Interviewer: The starting design is an 87-residue minibinder against a signal transduction histidine kinase dimerisation/phosphoacceptor domain-containing protein.

The target sequence is: MEGMLVGKLVEQIDGLLHGLCQPLTVLQCRLALGELSGEPSAMRTAIGAALGECARLNEKVGAMREMLQAAERQGS

The starting binder is: MSPMSKLKAKILRALKKFARKALEEILEGARGMSMADTPEGQALMAVIKAFIELNRTLEDPNSSREEVEEAWRRFNEAIRRAREVMQ

How does it sit?

Designer: Every structure and binding outcome here is predicted by computation, not measured. The binder has three helices. The first lies along a hydrophobic surface including target Leu9, Leu20, Leu24 and Met64. The following loop meets target Leu31 and Glu35, while the second and third helices cover a stretch from target Arg44 to Arg65.

Interviewer: Which direction does binding move with the binder mutation alanine 22 to arginine?

Designer: Nowhere; the prediction stays flat. On the first helix, Arg22 keeps alanine's contact with target Leu24 and adds a hydrogen bond to target Gln28, without evident benefit. The start remains the running best.

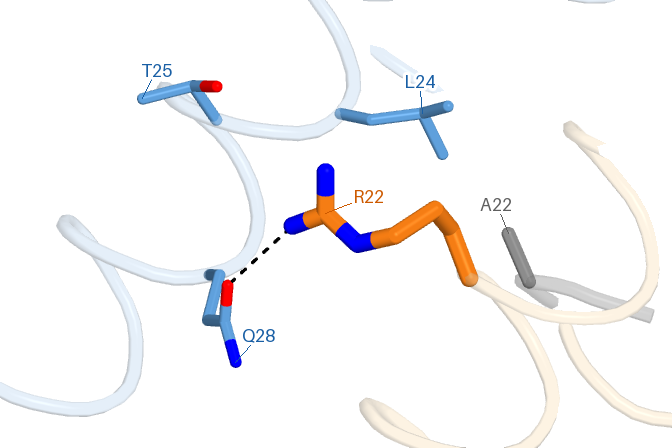
Alanine 22 to arginine near target Leu24 and Gln28, with the old side chain gray, the new one orange and target residues blue. These views use one predicted model apiece and draw its polar contacts as dashes; some don't hold up in repeat predictions, and the text doesn't count them.

Interviewer: How would binding shift with methionine 86 to tyrosine?

Designer: It would likely weaken greatly. Met86, ending the third helix, rests against target Arg44 and Ile47, and its backbone hydrogen-bonds to that arginine. The variant cannot be placed reliably, so the cause is uncertain; tyrosine's hydroxyl may suit this spot poorly.

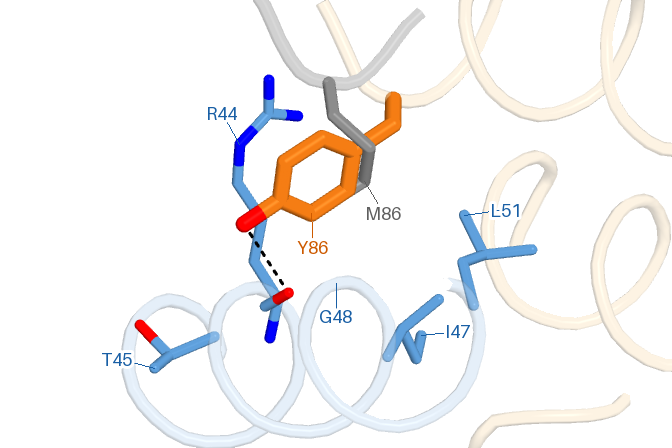
Methionine 86 to tyrosine near target Arg44, Ile47 and Gly48.

Interviewer: Is alanine 19 to glutamate likely to harm binding?

Designer: Yes, it is predicted to be harmful. Ala19, on the first helix, just grazes target Leu20 and Leu24. The variant has no dependable bound position, possibly because a carboxylate is costly to bury beside leucines.

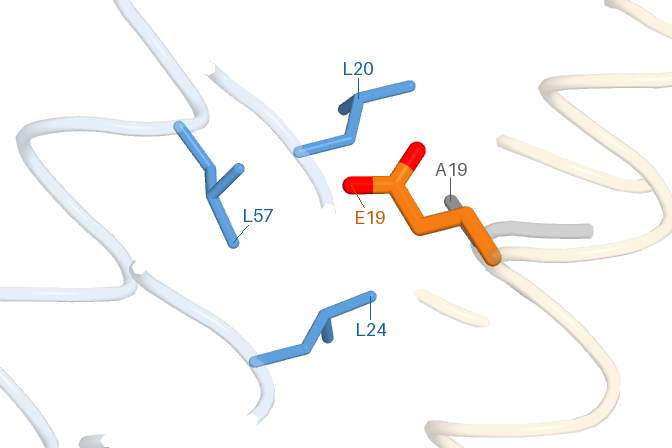
Alanine 19 to glutamate near target Leu20, Leu24 and Leu57.

Interviewer: What does methionine 33 to asparagine mean for target engagement?

Designer: Much weaker predicted engagement. In the loop, Met33 lies against target Leu31 and Glu35; with asparagine, the binder's placement becomes uncertain. A short polar side chain probably cannot replace methionine's long nonpolar surface.

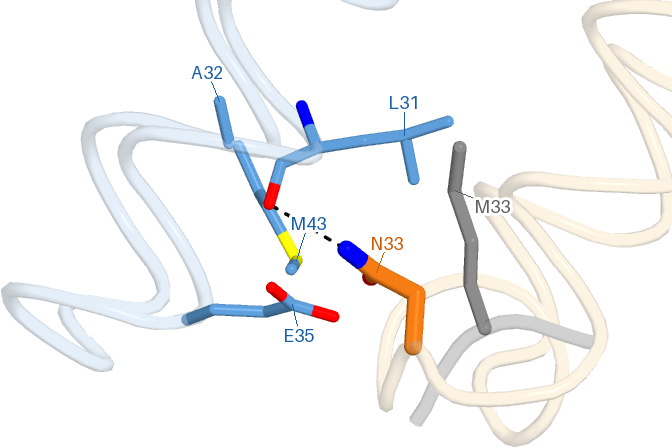
Methionine 33 to asparagine near target Leu31 and Glu35.

Interviewer: Evaluate phenylalanine 51 to leucine: better binder, worse or equivalent?

Designer: Better, as modelled, and it becomes the running best. On the second helix, Phe51 touches target Leu57, Asn58 and Val61. Leucine trades the valine contact for target Cys54, and binder Ala19 settles against target Leu20. The smaller hydrophobic side chain may let the helices seat more closely.

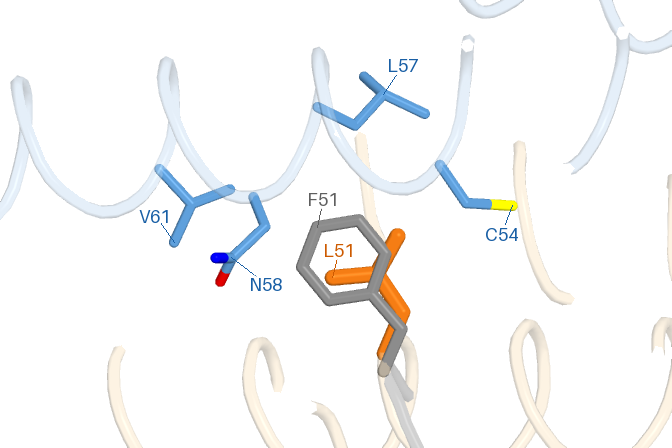
Phenylalanine 51 to leucine near target Cys54, Leu57, Asn58 and Val61.

Interviewer: With that leucine carried forward, is the serine 34 to asparagine variant a stronger binder?

Designer: No, it is predicted to be far weaker. Ser34, in the loop, hydrogen-bonds to target Glu35 through both backbone and side chain. The variant yields no trustworthy arrangement, so its contacts cannot explain the loss.

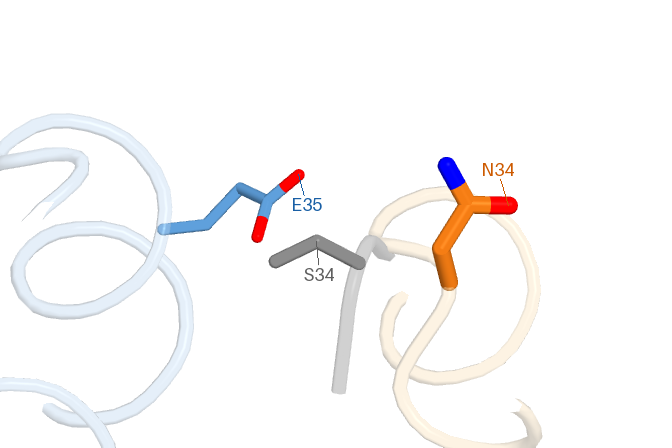
Serine 34 to asparagine near target Glu35, with the variant overlaid on the earlier design's pose.

Interviewer: Which way does binding move with lysine 8 to glutamate?

Designer: Sharply downward in the prediction. Either side chain touches target Leu9 from the first helix. The charge reversal may matter, but the contacts do not show how.

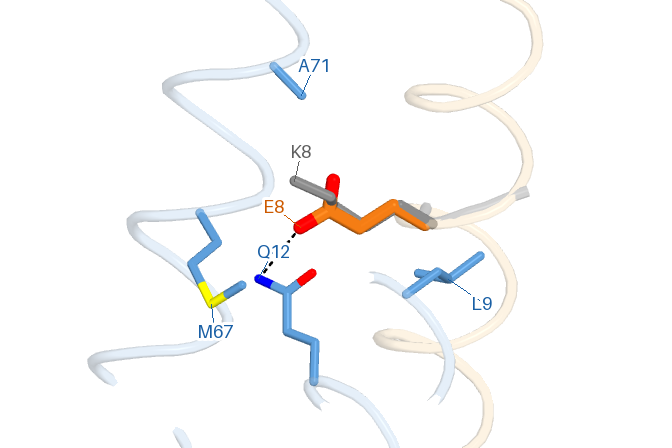
Lysine 8 to glutamate near target Leu9, Gln12 and Met67.

Interviewer: How would binding shift if the binder took on leucine 23 to isoleucine?

Designer: It is expected to weaken greatly. Leu23, on the first helix, meets target Leu24, whereas the variant finds no convincing fit. Isoleucine branches closer to the backbone, which might disturb the helix or its packing.

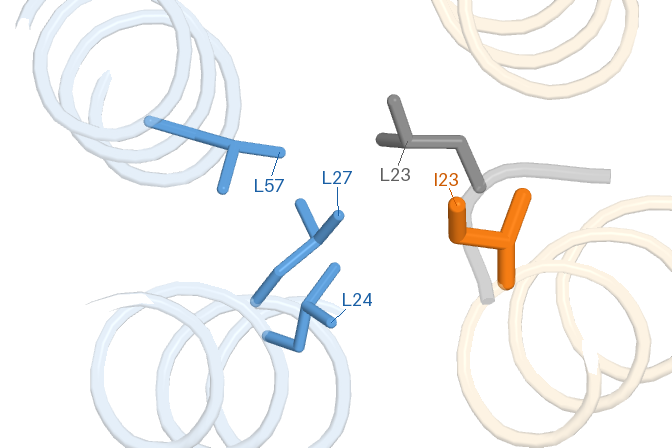
Leucine 23 to isoleucine near target Leu24, Leu27 and Leu57.

Interviewer: Is methionine 86 to glutamate likely to be harmful?

Designer: Yes, predicted binding falls. Glu86 gives up methionine's hold on target Arg44 and Ile47 and only skims target Gly48 and Leu51. Binder Glu40 also loses its salt bridge to that arginine, though they still touch. A nearby positive charge does not guarantee an acid a partner, and nonpolar packing seems more useful here.

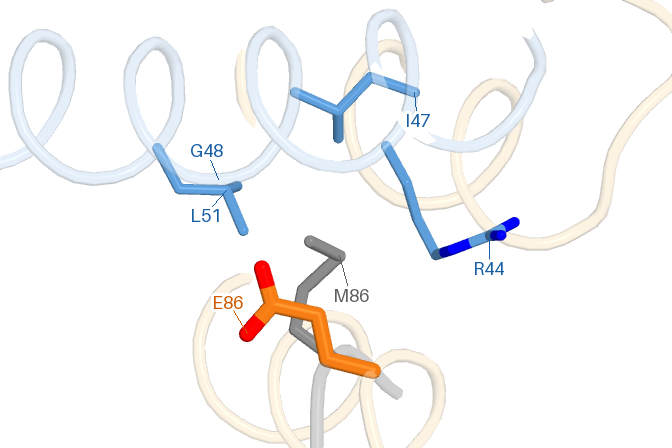
Methionine 86 to glutamate near target Arg44, Ile47, Gly48 and Leu51.

Interviewer: Predict the consequence of alanine 22 to arginine together with isoleucine 79 to tyrosine.

Designer: Much stronger computed engagement, making this the running best. Arg22 again touches target Leu24 and bonds to target Gln28. On the third helix, Tyr79 rests on target Leu51 and Ala55, which isoleucine scarcely reaches. The ring may fill a gap, but the gain belongs to the pair, since neither mutation is isolated on this background.

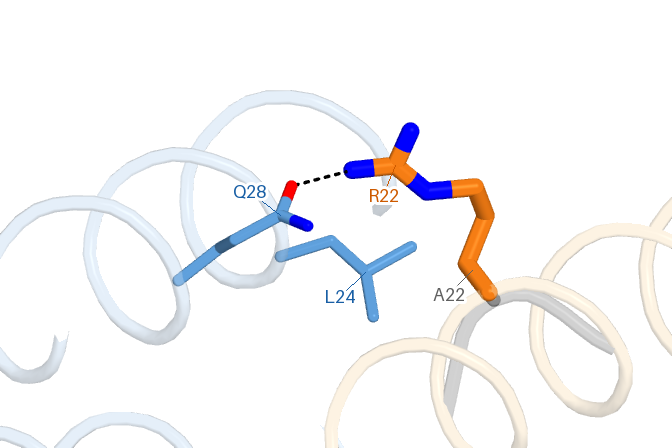
Alanine 22 to arginine near target Leu24 and Gln28.

Interviewer: Keeping both, is lysine 16 to phenylalanine better, worse or equivalent?

Designer: A better predicted binder, and the new running best. On the first helix, Lys16 touches target Met64, while Phe16 also reaches target Val61. Binder Arg13 gains contact with target Leu68 and a salt bridge to target Glu72, and binder Phe18 meets target Leu17. An aromatic ring plausibly suits this greasy patch better than a charged side chain.

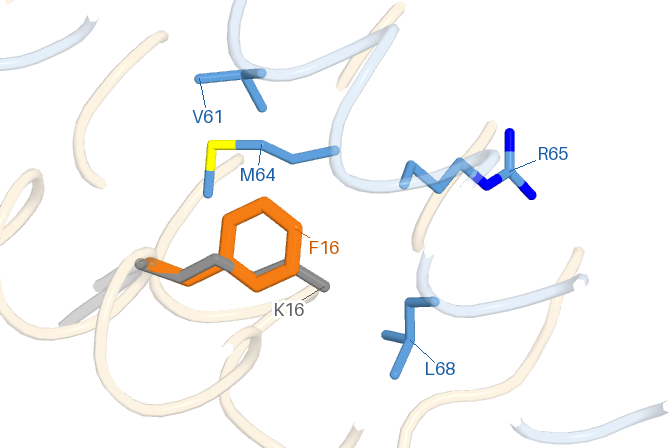
Lysine 16 to phenylalanine near target Val61 and Met64.

Interviewer: Is the variant with phenylalanine 75 to serine and tyrosine 79 to isoleucine stronger?

Designer: No, it is predicted to bind about as well. On the third helix, Ser75 replaces packing against target Asn58 with a hydrogen bond, and binder Asn76 bonds there too. Ile79 keeps target Ala55 but trades target Leu51 for Asn58. Binder Trp72 loses target Val61 and Arg65, and touches target Asn58 instead of bonding to it. Gains and losses may cancel, and neither mutation is kept.

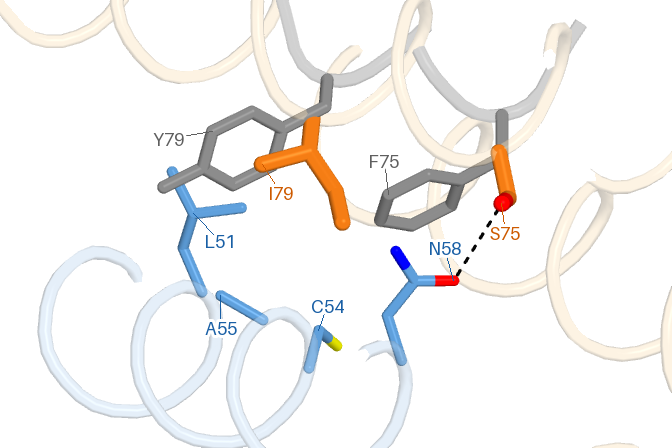
Phenylalanine 75 to serine and tyrosine 79 to isoleucine near target Leu51, Ala55 and Asn58.

Interviewer: Which direction does binding move with arginine 22 back to alanine?

Designer: Nowhere, as computed. Ala22 still meets target Leu24, so the lost hydrogen bond to target Gln28 appears dispensable. With no improvement, the running best retains arginine.

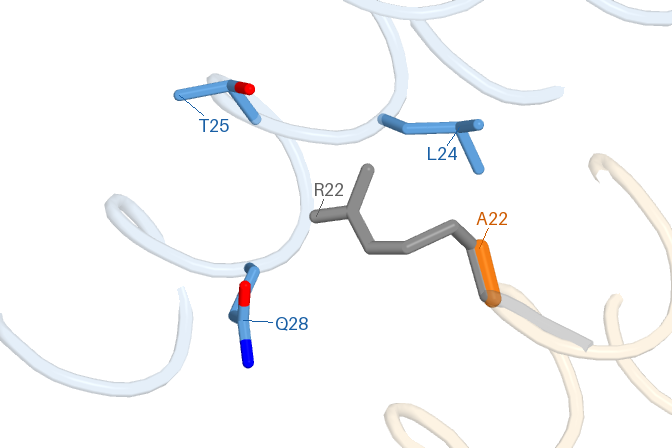
Arginine 22 to alanine near target Leu24 and Gln28.

Interviewer: How would binding shift with phenylalanine 75 to histidine?

Designer: It would probably not shift. Both rings lie against target Asn58 in the model, suggesting that this polar neighbour accepts either.

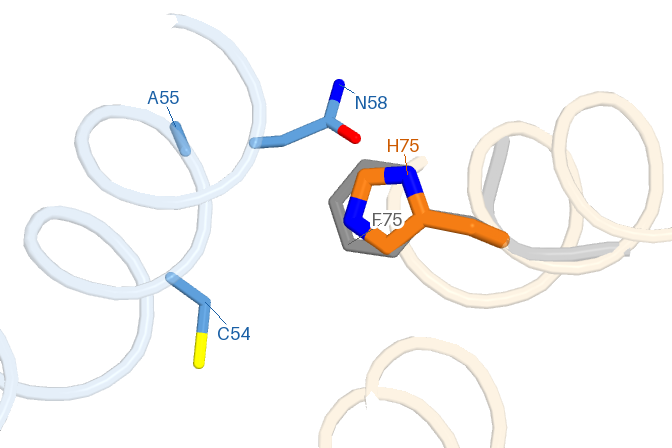
Phenylalanine 75 to histidine near target Cys54, Ala55 and Asn58.

Interviewer: Is arginine 22 to asparagine, with serine 34 to glutamate, likely to be harmful?

Designer: No, the pair is predicted to be neutral. Asn22 keeps target Leu24 but loses the bond to target Gln28. Glu34 loses serine's side-chain bond to target Glu35 but preserves the backbone bond, which may suffice here.

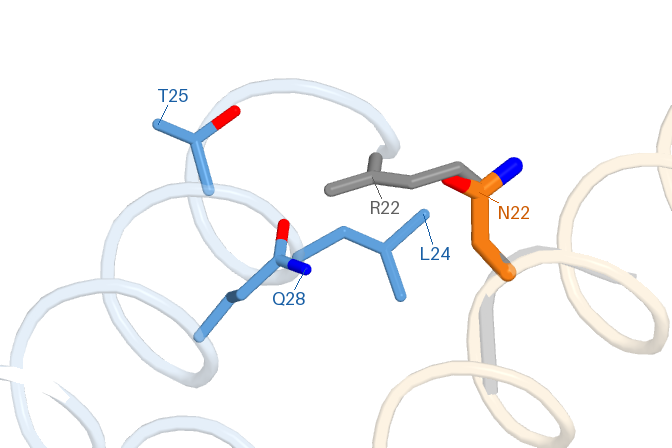
Arginine 22 to asparagine near target Leu24 and Gln28.

Interviewer: What follows for engagement from tyrosine 79 to valine?

Designer: No predicted change. Val79 makes no lasting contact in place of tyrosine's with target Leu51 and Ala55, and binder Leu51 loses target Asn58. Arg22 and Tyr79 can therefore each be replaced singly in this design, and the contacts leave their earlier joint gain unresolved.

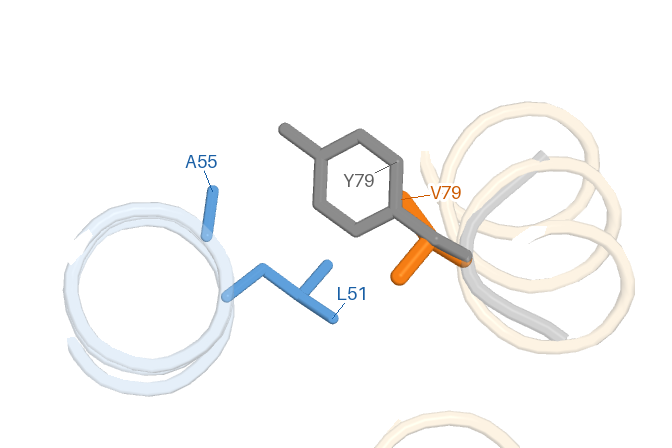
Tyrosine 79 to valine near target Leu51 and Ala55.

Interviewer: Evaluate methionine 86 to phenylalanine: better, worse or equivalent?

Designer: Equivalent in the model. Phe86 loses the backbone bond but still covers target Arg44 and Ile47, and adds target Gly48. That fits a preference for nonpolar side chains, although the tyrosine and glutamate variants have different backgrounds.

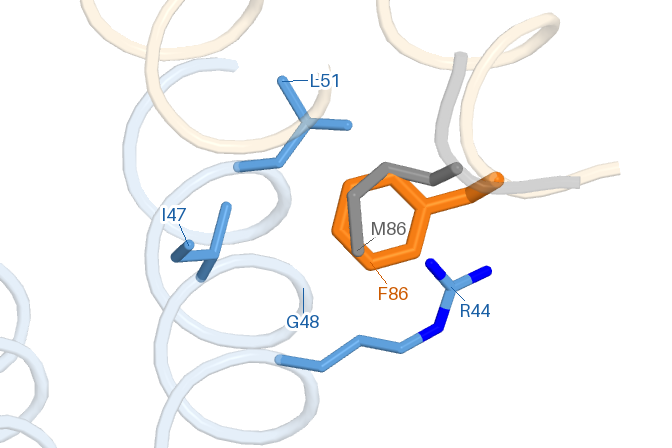
Methionine 86 to phenylalanine near target Arg44, Ile47 and Gly48.

Interviewer: Does serine 34 to asparagine with phenylalanine 75 to leucine make a stronger binder?

Designer: No, it is expected to bind about as well. Leu75 keeps the contact with target Asn58. Asn34 loses the side-chain bond to target Glu35 but rests against it and keeps the backbone bond. Asparagine's earlier large penalty thus seems to depend on the surrounding sequence.

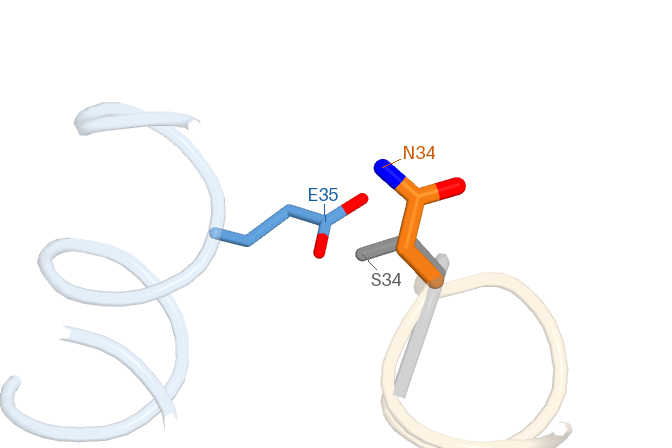
Serine 34 to asparagine near target Glu35.

Interviewer: Which way does binding move with leucine 23 to glutamate and phenylalanine 75 to tyrosine?

Designer: The prediction stays level. Glu23 only brushes target Leu24 and Leu57, where leucine packs. Tyr75 keeps target Asn58 and adds a hydrogen bond to the backbone of target Cys54. One mutation may offset the other, or both may matter little.

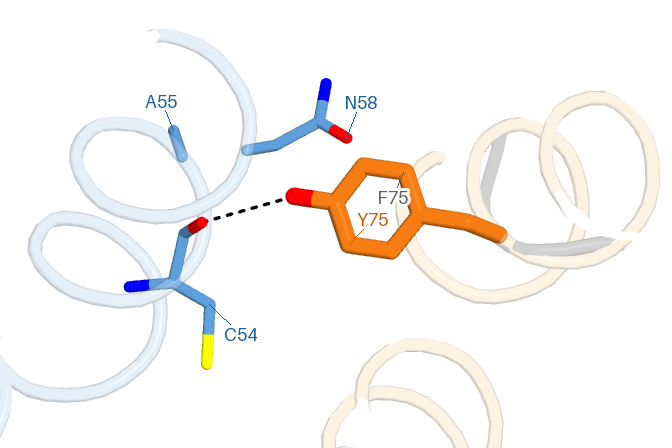
Phenylalanine 75 to tyrosine near target Cys54 and Asn58.

Interviewer: Which design is best overall?

Designer: The one combining phenylalanine 51 to leucine, alanine 22 to arginine, isoleucine 79 to tyrosine and lysine 16 to phenylalanine. It is predicted to bind far better than the start, with a confidently modelled interface.

Its sequence is: MSPMSKLKAKILRALFKFARKRLEEILEGARGMSMADTPEGQALMAVIKALIELNRTLEDPNSSREEVEEAWRRFNEAYRRAREVMQ

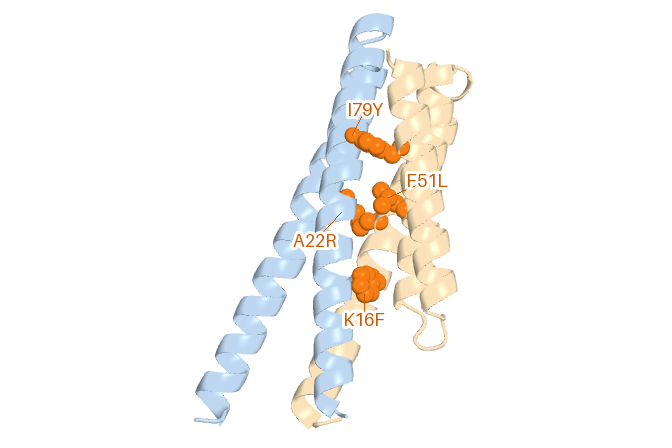
The final complex, with the target pale blue, the binder pale orange and side chains that differ from the start as orange spheres.

Interviewer: What does this target want from a binder?

Designer: The predictions favor a long hydrophobic face. Binder Leu12, Leu15, Phe18 and Ile26 supply it from the first helix, Met33 and Met35 from the loop, and Leu44 and Val47 from the second helix. Polar links accompany it, from binder Arg13 to target Glu72, the backbone of binder Ser34 to target Glu35, and binder Glu40 to target Arg44.

On the binder, they favor phenylalanine over lysine at 16, leucine over phenylalanine at 51, methionine at 33, and methionine or phenylalanine at 86. Arg22 and Tyr79 help as a pair, yet positions 22, 75 and 79 accept varied side chains in the best design, and an extra hydrogen bond alone promises little.

They argue against glutamate at 8, 19 or 86, tyrosine at 86, asparagine at 33 and isoleucine at 23. Asparagine at 34 is damaging in one setting and tolerated in another, so each mutation needs judging within the design that carries it.